Mutating a minibinder against CcmA

A glutamate stands out in this site on the cell shape determination protein CcmA, from the Bacteroidota/Chlorobiota group. It sits in a loop just beyond a largely hydrophobic strand, where both a loop and a helix of an 84-residue minibinder meet it. All structures and binding effects described here come from computation, and none has been measured.

Target sequence: MSIITAGTICEGKLRSPGSIRIEGRIVGEIVAAQTVSIGSSGEVEGNVSAKTVTVGGKVSGGVLAQEKLVFESKAVVRGDVRAAKLVIDEGALFDGKCIMSDSKGMPSQIGSEVKPDLRRPDQK

Starting binder: GRPILALRIRERIEGEPMTIRMEPAIFSSAAAARRHYRRERRRFLAEVARRARGNPELLRRHRRLVETAFRIYRQNIEAAERAQ

Predicted starting complex, target first:
């Protein structure tokens, strides 16, 4: 289990085969095989991916929770998220899109890079 | 239409800090999902008003949670329609 303590600033990619608890600031990507827990002092700019993600602090960017996403009362989340289950506690603030799906679900949107071969409007 | 994913919403604990849980559900069509959305949103807002009677701050917090949850619900209906 990895812990990023308050006052720590990390830029780059953080990967764990287990779980990560964040009380400091991360700029970049966080990938855990099990759980990412962002404490009330934690701040993340970038993407977070795990089976379970619990947000008690600030996240600006994308979140992929394969099984469960929890927004705790002090959470502030800006960006797009995807989860199979979502739990929102009173007080949490969320500005973005949330697409619910199983762990095999489609990405929030098909990569929207406009390629020469991608003609026409997106459907519907 | 086609079956689409929609969200099931449950209030966790009455009188305690309110929590909303959302899970995928399947509807026979986008129209059916939208009808369910309107009915449930109305019910949740009425229930919040009833439970928070006499406490304006509690009412505001509960309504904000409900509106956030139902905005997500609408987003999922719209996303499912685009994927058809």
């Amino acid at each position: 289990m990895s812990i990023i303590t308050a006052g720590t600033i990390c830029e780059g990619k953080l990967r764990s085969p287990g779980s990560i608890r964040i009380e400091g600031r991360i700029v970049g990507e966080i990938v855990a095989a099990q759980t990412v827990s962002i404490g009330s002092s934690g701040e993340v700019e970038g993407n977070v991916s795990a089976k379970t993600v619990t947000v008690g602090g600030k996240v600006s960017g994308g979140v992929l929770a394969q099984e469960k996403l929890v927004f705790e009362s002090k959470a502030v989340v800006r960006g797009d998220v995807r989860a199979a289950k979502l739990v929102i506690d009173e007080g949490a603030l969320f500005d973005g899109k949330c697409i619910m799906s199983d762990s095999k679900g489609m990405p929030s949107q098909i990569g929207s890079e406009v390629k020469p071969d991608l003609r026409r409007p997106d459907q519907k | 239409g086609r079956p689409i994913l929609a969200l099931r919403i449950r209030e966790r604990i009455e009188g305690e800090p309110m929590t909303i849980r959302m899970e995928p559900a399947i509807f026979s069509s986008a129209a059916a999902a939208r009808r369910h959305y309107r009915r449930e949103r109305r019910r949740f807002l009425a229930e919040v008003a009833r439970r928070a009677r006499g406490n304006p701050e509690l009412l505001r917090r509960h309504r904000r949670l409900v509106e956030t949850a139902f905005r997500i619900y609408r987003q999922n209906i719209e996303a499912a329609e685009r994927a058809q």

That glutamate is target E90. At the start, the binder's second strand pairs with the backbone of target L86 and I88, while its second helix runs from target E90 past F94 to M100. Every mutation is in the binder, and each variant is built on the running best, initially the starting design.

1. Changing M to Q at position 18 and I to F at position 72 scores far below the starting design. Binder M18 hydrogen-bonds to target E90 through its backbone, and helix residue I72 rests against target F94 and C98. The variant cannot be placed reliably on the target. Crowding by the larger ring is plausible, but the two effects cannot be separated.

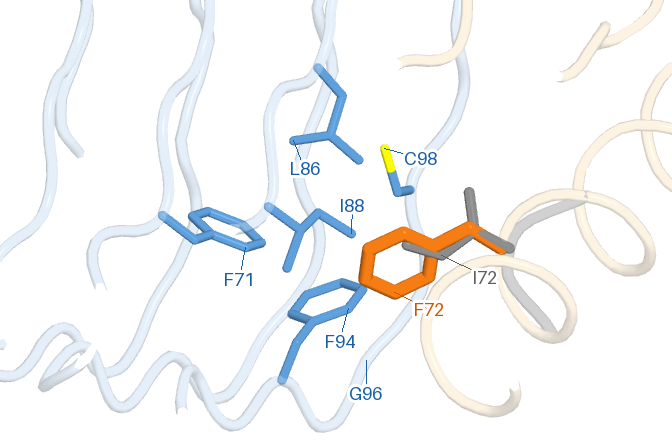
I to F at position 72, overlaid on the earlier pose, with the old side chain gray, the new one orange, and target residues including F94 and C98 blue. Each close-up shows one of several predicted models, with close polar atoms joined by dashes; the text goes by what most predictions agree on, which may be fewer bonds.

2. With E to K at position 23 and E to A at position 81, predicted affinity decreases. On the binder's second strand, E23 only grazes target A84, K85 and M100, while helix position 81 has no lasting contact in either form. The new lysine still brushes target A84 and K85, and the binder moves, perhaps because two positive charges now lie close together.

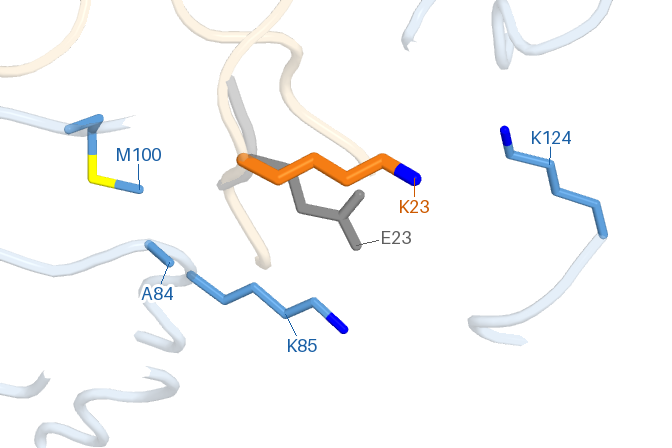
E to K at position 23 near target A84, K85 and M100, with the old binder overlaid on the new pose.

3. R to Q at position 21 with R to L at position 82 scores level with the starting design, which remains the running best. The glutamine keeps the strand's contact with target V87 and adds K85, while the leucine removes a positive charge near target K97. The binder repositions, and these apparently helpful changes yield no net gain.

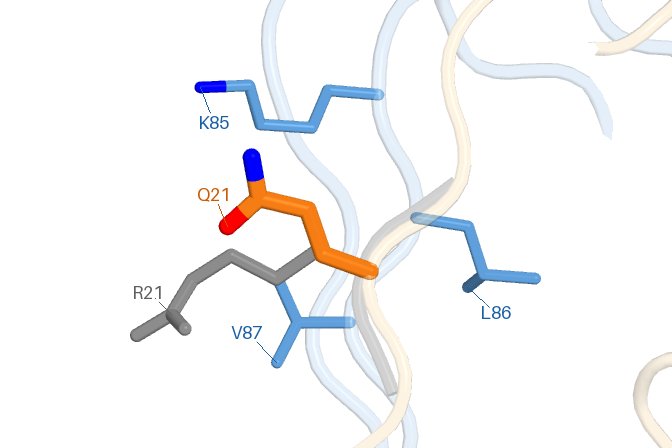
R to Q at position 21 beside target K85 and V87, with the old binder overlaid on the new pose.

4. The combination of E to R at position 14 and R to E at position 21 is computed to be favorable. Binder E21 still lies against target V87 and now forms a salt bridge with target K85, while binder M22 gains contact with target M100. Loop position 14 has no steady partner before or after, so the new charge pair is the likelier explanation. Both mutations enter the running best.

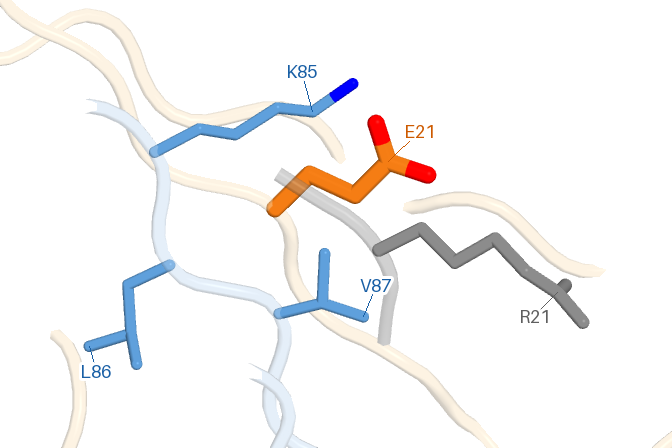
R to E at position 21 beside target K85, L86 and V87.

5. Mutating T to Y at position 68 and Q to I at position 75 sharply decreases predicted affinity. In the binder's helix, T68 touches target F94, and Q75 hydrogen-bonds to the backbone of target G96 and C98. No dependable binding arrangement emerges. Isoleucine's side chain cannot form those bonds and tyrosine needs more room, so either could be responsible.

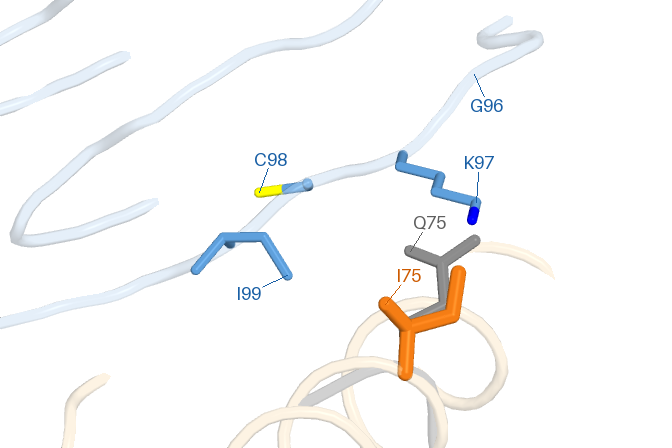
Q to I at position 75, overlaid on the earlier pose near target G96, K97 and C98.

6. A variant with M to F at position 22 and A to Y at position 83 is predicted to bind much worse. Binder position 22 keeps its backbone bond and packing with target L86, but the ring trades target M100 for I88. The binder shifts, breaking the bridge from E21 to target K85 and the contact of P24 with target S101. Position 83 makes no steady contact, which suggests that the ring fits poorly.

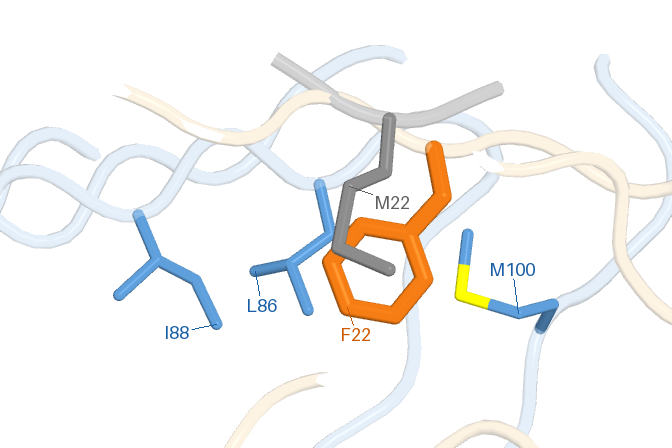
M to F at position 22 among target L86, I88 and M100.

7. Together, P to S at position 3, L to E at position 7 and A to E at position 83 score below the running best. In an altered pose, binder S3 and I26 reach target V114, but binder Q75 loses its bonds to target G96 and C98, and M22 leaves target M100. Binder E7 sets a charge against that same nonpolar methionine, a possible cause. Position 83 remains uninvolved.

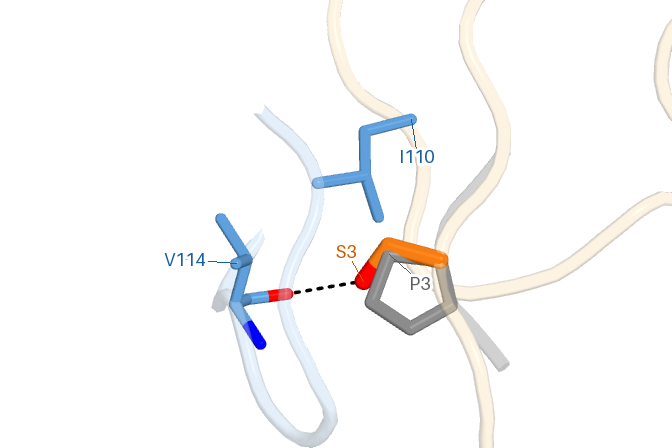
P to S at position 3 near target I110 and V114, with the old binder overlaid on the new pose.

8. I to L at position 20 plus M to E at position 22 is computed to be strongly unfavorable. The original residues pair with the backbone of target I88 and L86, and the variant has no trustworthy pose. Placing a carboxylate against hydrophobic target L86 and M100 is probably costly, although the leucine may contribute.

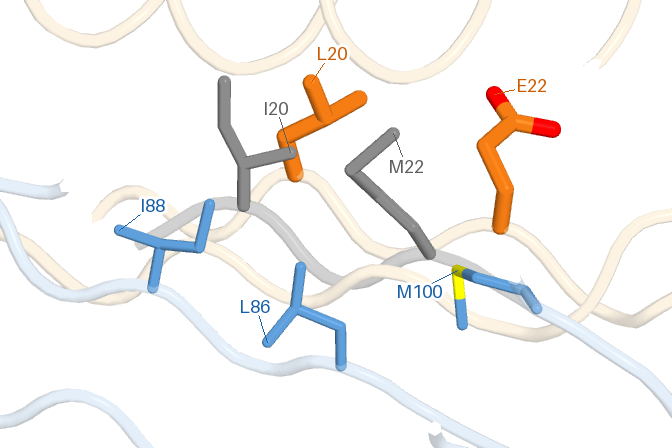
I to L at position 20 and M to E at position 22, overlaid on the earlier pose beside target L86, I88 and M100.

9. Predicted affinity decreases greatly with L to T at position 5, E to S at position 23 and R to N at position 64. Beforehand, binder L5 touches target S101, R64 touches target L93, and E23 skims target A84 and M100. Smaller side chains may give up this peripheral support, but the new complex is too uncertain to show it.

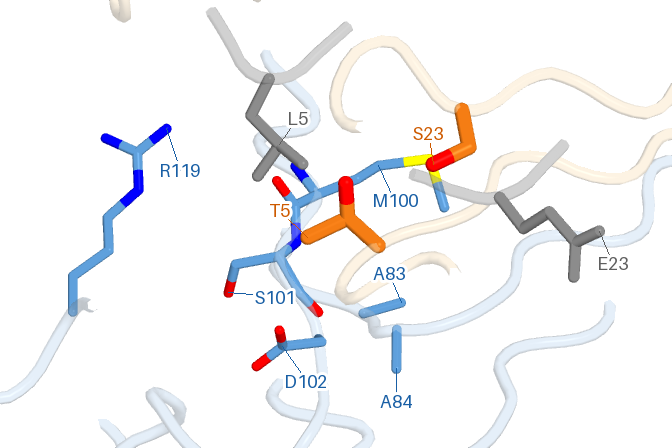
L to T at position 5 and E to S at position 23, overlaid on the earlier pose near target A84, M100 and S101.

10. Changing P to S at position 3, M to A at position 18 and I to G at position 26 leaves predicted affinity about the same. Binder A18 retains both hydrogen bonds to target E90, as suits bonds made through the backbone. Positions 3 and 26 have no steady partners, and binder M22 loses target M100 without evident cost. The mutations are not kept.

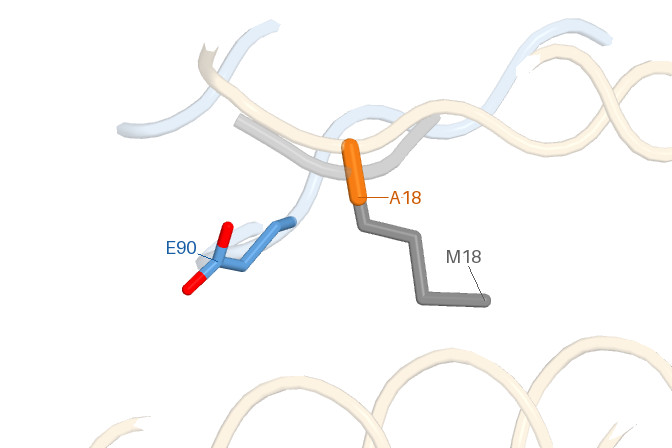
M to A at position 18 beside target E90.

11. T to I at position 19 with N to D at position 76 scores far below the running best. Binder T19 hydrogen-bonds to target D89, and N76 to the backbone of target C98 and M100. The variant finds no convincing placement. Neither new side chain normally donates a hydrogen bond, so both attachments may suffer.

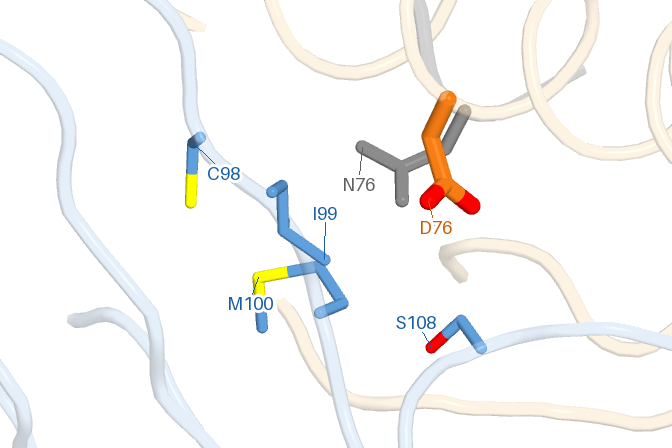
N to D at position 76 near target C98, I99 and M100.

12. With M to P at position 18 and T to R at position 19, predicted affinity increases. Binder P18 keeps the backbone pairing with target E90 and exchanges the other hydrogen bond for packing. Binder R19 replaces threonine's hydrogen bond to target D89 with a salt bridge and also lies along target V87. Arginine's long stem and charged tip seem well suited here, and proline may stiffen the loop. This becomes the running best.

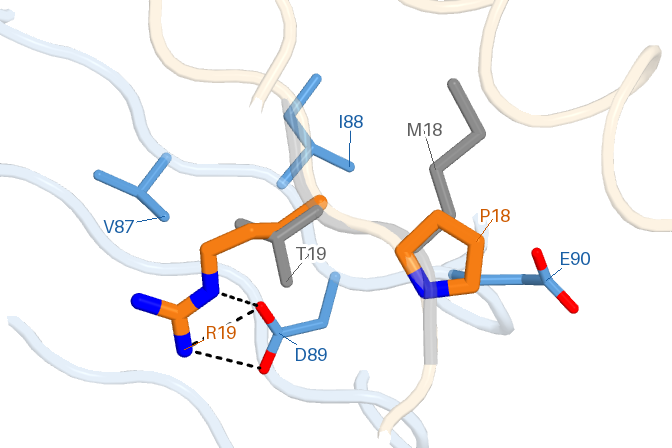
M to P at position 18 and T to R at position 19 beside target V87, D89 and E90.

13. The set of P to S at position 3, P to A at position 18 and R to T at position 19 is computed to be unfavorable. The salt bridge to target D89 reverts to a hydrogen bond, while binder A18 still holds target E90 and S3 has no steady partner. New contacts from binder P17 and R64 do not compensate. This supports the value of the proline and arginine as a pair, without separating them.

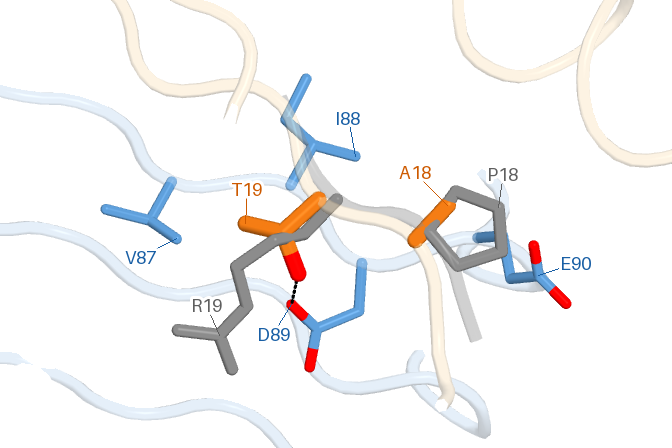
P to A at position 18 and R to T at position 19 beside target V87, D89 and E90.

14. A variant carrying M to I at position 22, L to F at position 65 and I to F at position 72 is predicted to bind far worse. The original side chains together cover target L86, I88, F94, C98 and M100, and the model cannot settle on a pose for their replacements. Phenylalanine at position 72 again accompanies a large loss, suggesting limited room, though again it is not the only change.

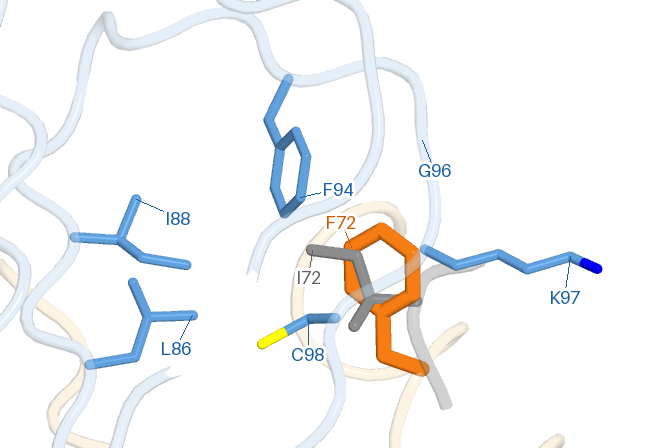
I to F at position 72 among target L86, I88, F94 and C98.

15. R to A at position 19, R to S at position 61 and L to I at position 65 together score far below the running best. Binder A19 merely touches target D89, and S61 offers target E90 a hydrogen bond, so both salt bridges disappear. The binder moves, with I65 still against target I88 and E90. Lost charge pairing is the simplest inference.

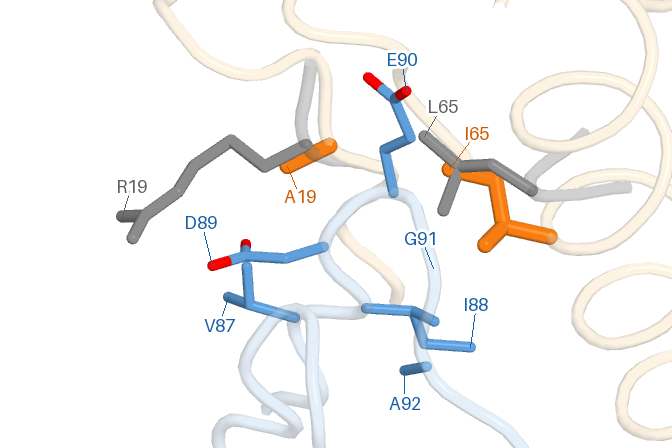
R to A at position 19 and L to I at position 65 near target I88, D89 and E90.

16. Mutating G to L at position 1, P to D at position 3 and I to V at position 72 is computed to be roughly neutral. The first two positions make no lasting contact. Binder V72 meets target L86, F94 and C98 just as isoleucine does, so a slightly smaller aliphatic side chain appears acceptable. The running best is unchanged.

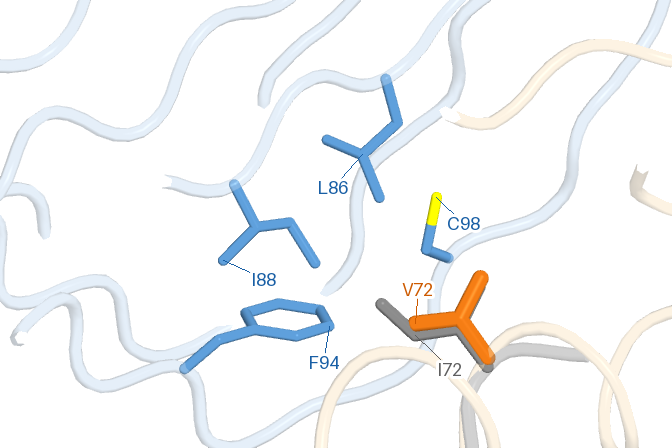
I to V at position 72 among target L86, F94 and C98.

17. A variant with E to M at position 11, M to L at position 22 and I to E at position 26 scores above the running best and replaces it. Binder L22 keeps the backbone bond to target L86 and the packing with L86 and M100, but no longer reaches target I88. Binder R64 gains contact with target L93, while positions 11 and 26 have no steady partners. Leucine may fit more neatly, but the contacts do not clearly explain the gain.

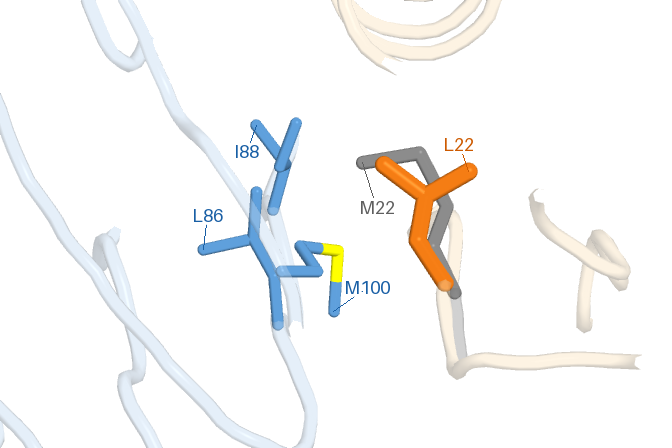
M to L at position 22 among target L86, I88 and M100.

Variant 17 is the best design overall and is predicted to bind far better than the start. It carries the mutations of variants 4, 12 and 17, giving binder M11, R14, P18, R19, E21, L22 and E26.

Final binder: GRPILALRIRMRIRGEPPRIELEPAEFSSAAAARRHYRRERRRFLAEVARRARGNPELLRRHRRLVETAFRIYRQNIEAAERAQ

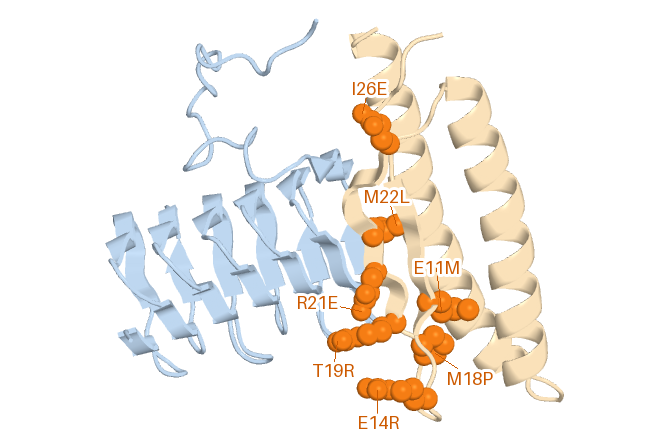
The final complex, with the target pale blue, the binder pale orange and the side chains that differ from the start as orange spheres.

Against CcmA, the predictions favor a binder whose backbone at positions 18, 20 and 22 pairs with target E90, I88 and L86. They favor arginines at binder positions 19 and 61, facing target D89 and E90, with proline well accommodated at 18. Glutamate at 21 also belongs to a favorable variant, although its bridge to target K85 is absent from the final model.

For the hydrophobic contacts, the predictions favor moderate nonpolar side chains: leucine or methionine at binder position 22, leucine at 7 and 65, and isoleucine or valine at 72. Binder R71, Q75 and N76 supply hydrogen bonds to the target backbone between F94 and M100. Since every variant combines mutations, the things to avoid are inferences: aromatic bulk at binder positions 22, 65, 68 and 72, negative charge against target M100, loss of the amides at 75 and 76, and removal of the arginines that face target D89 and E90.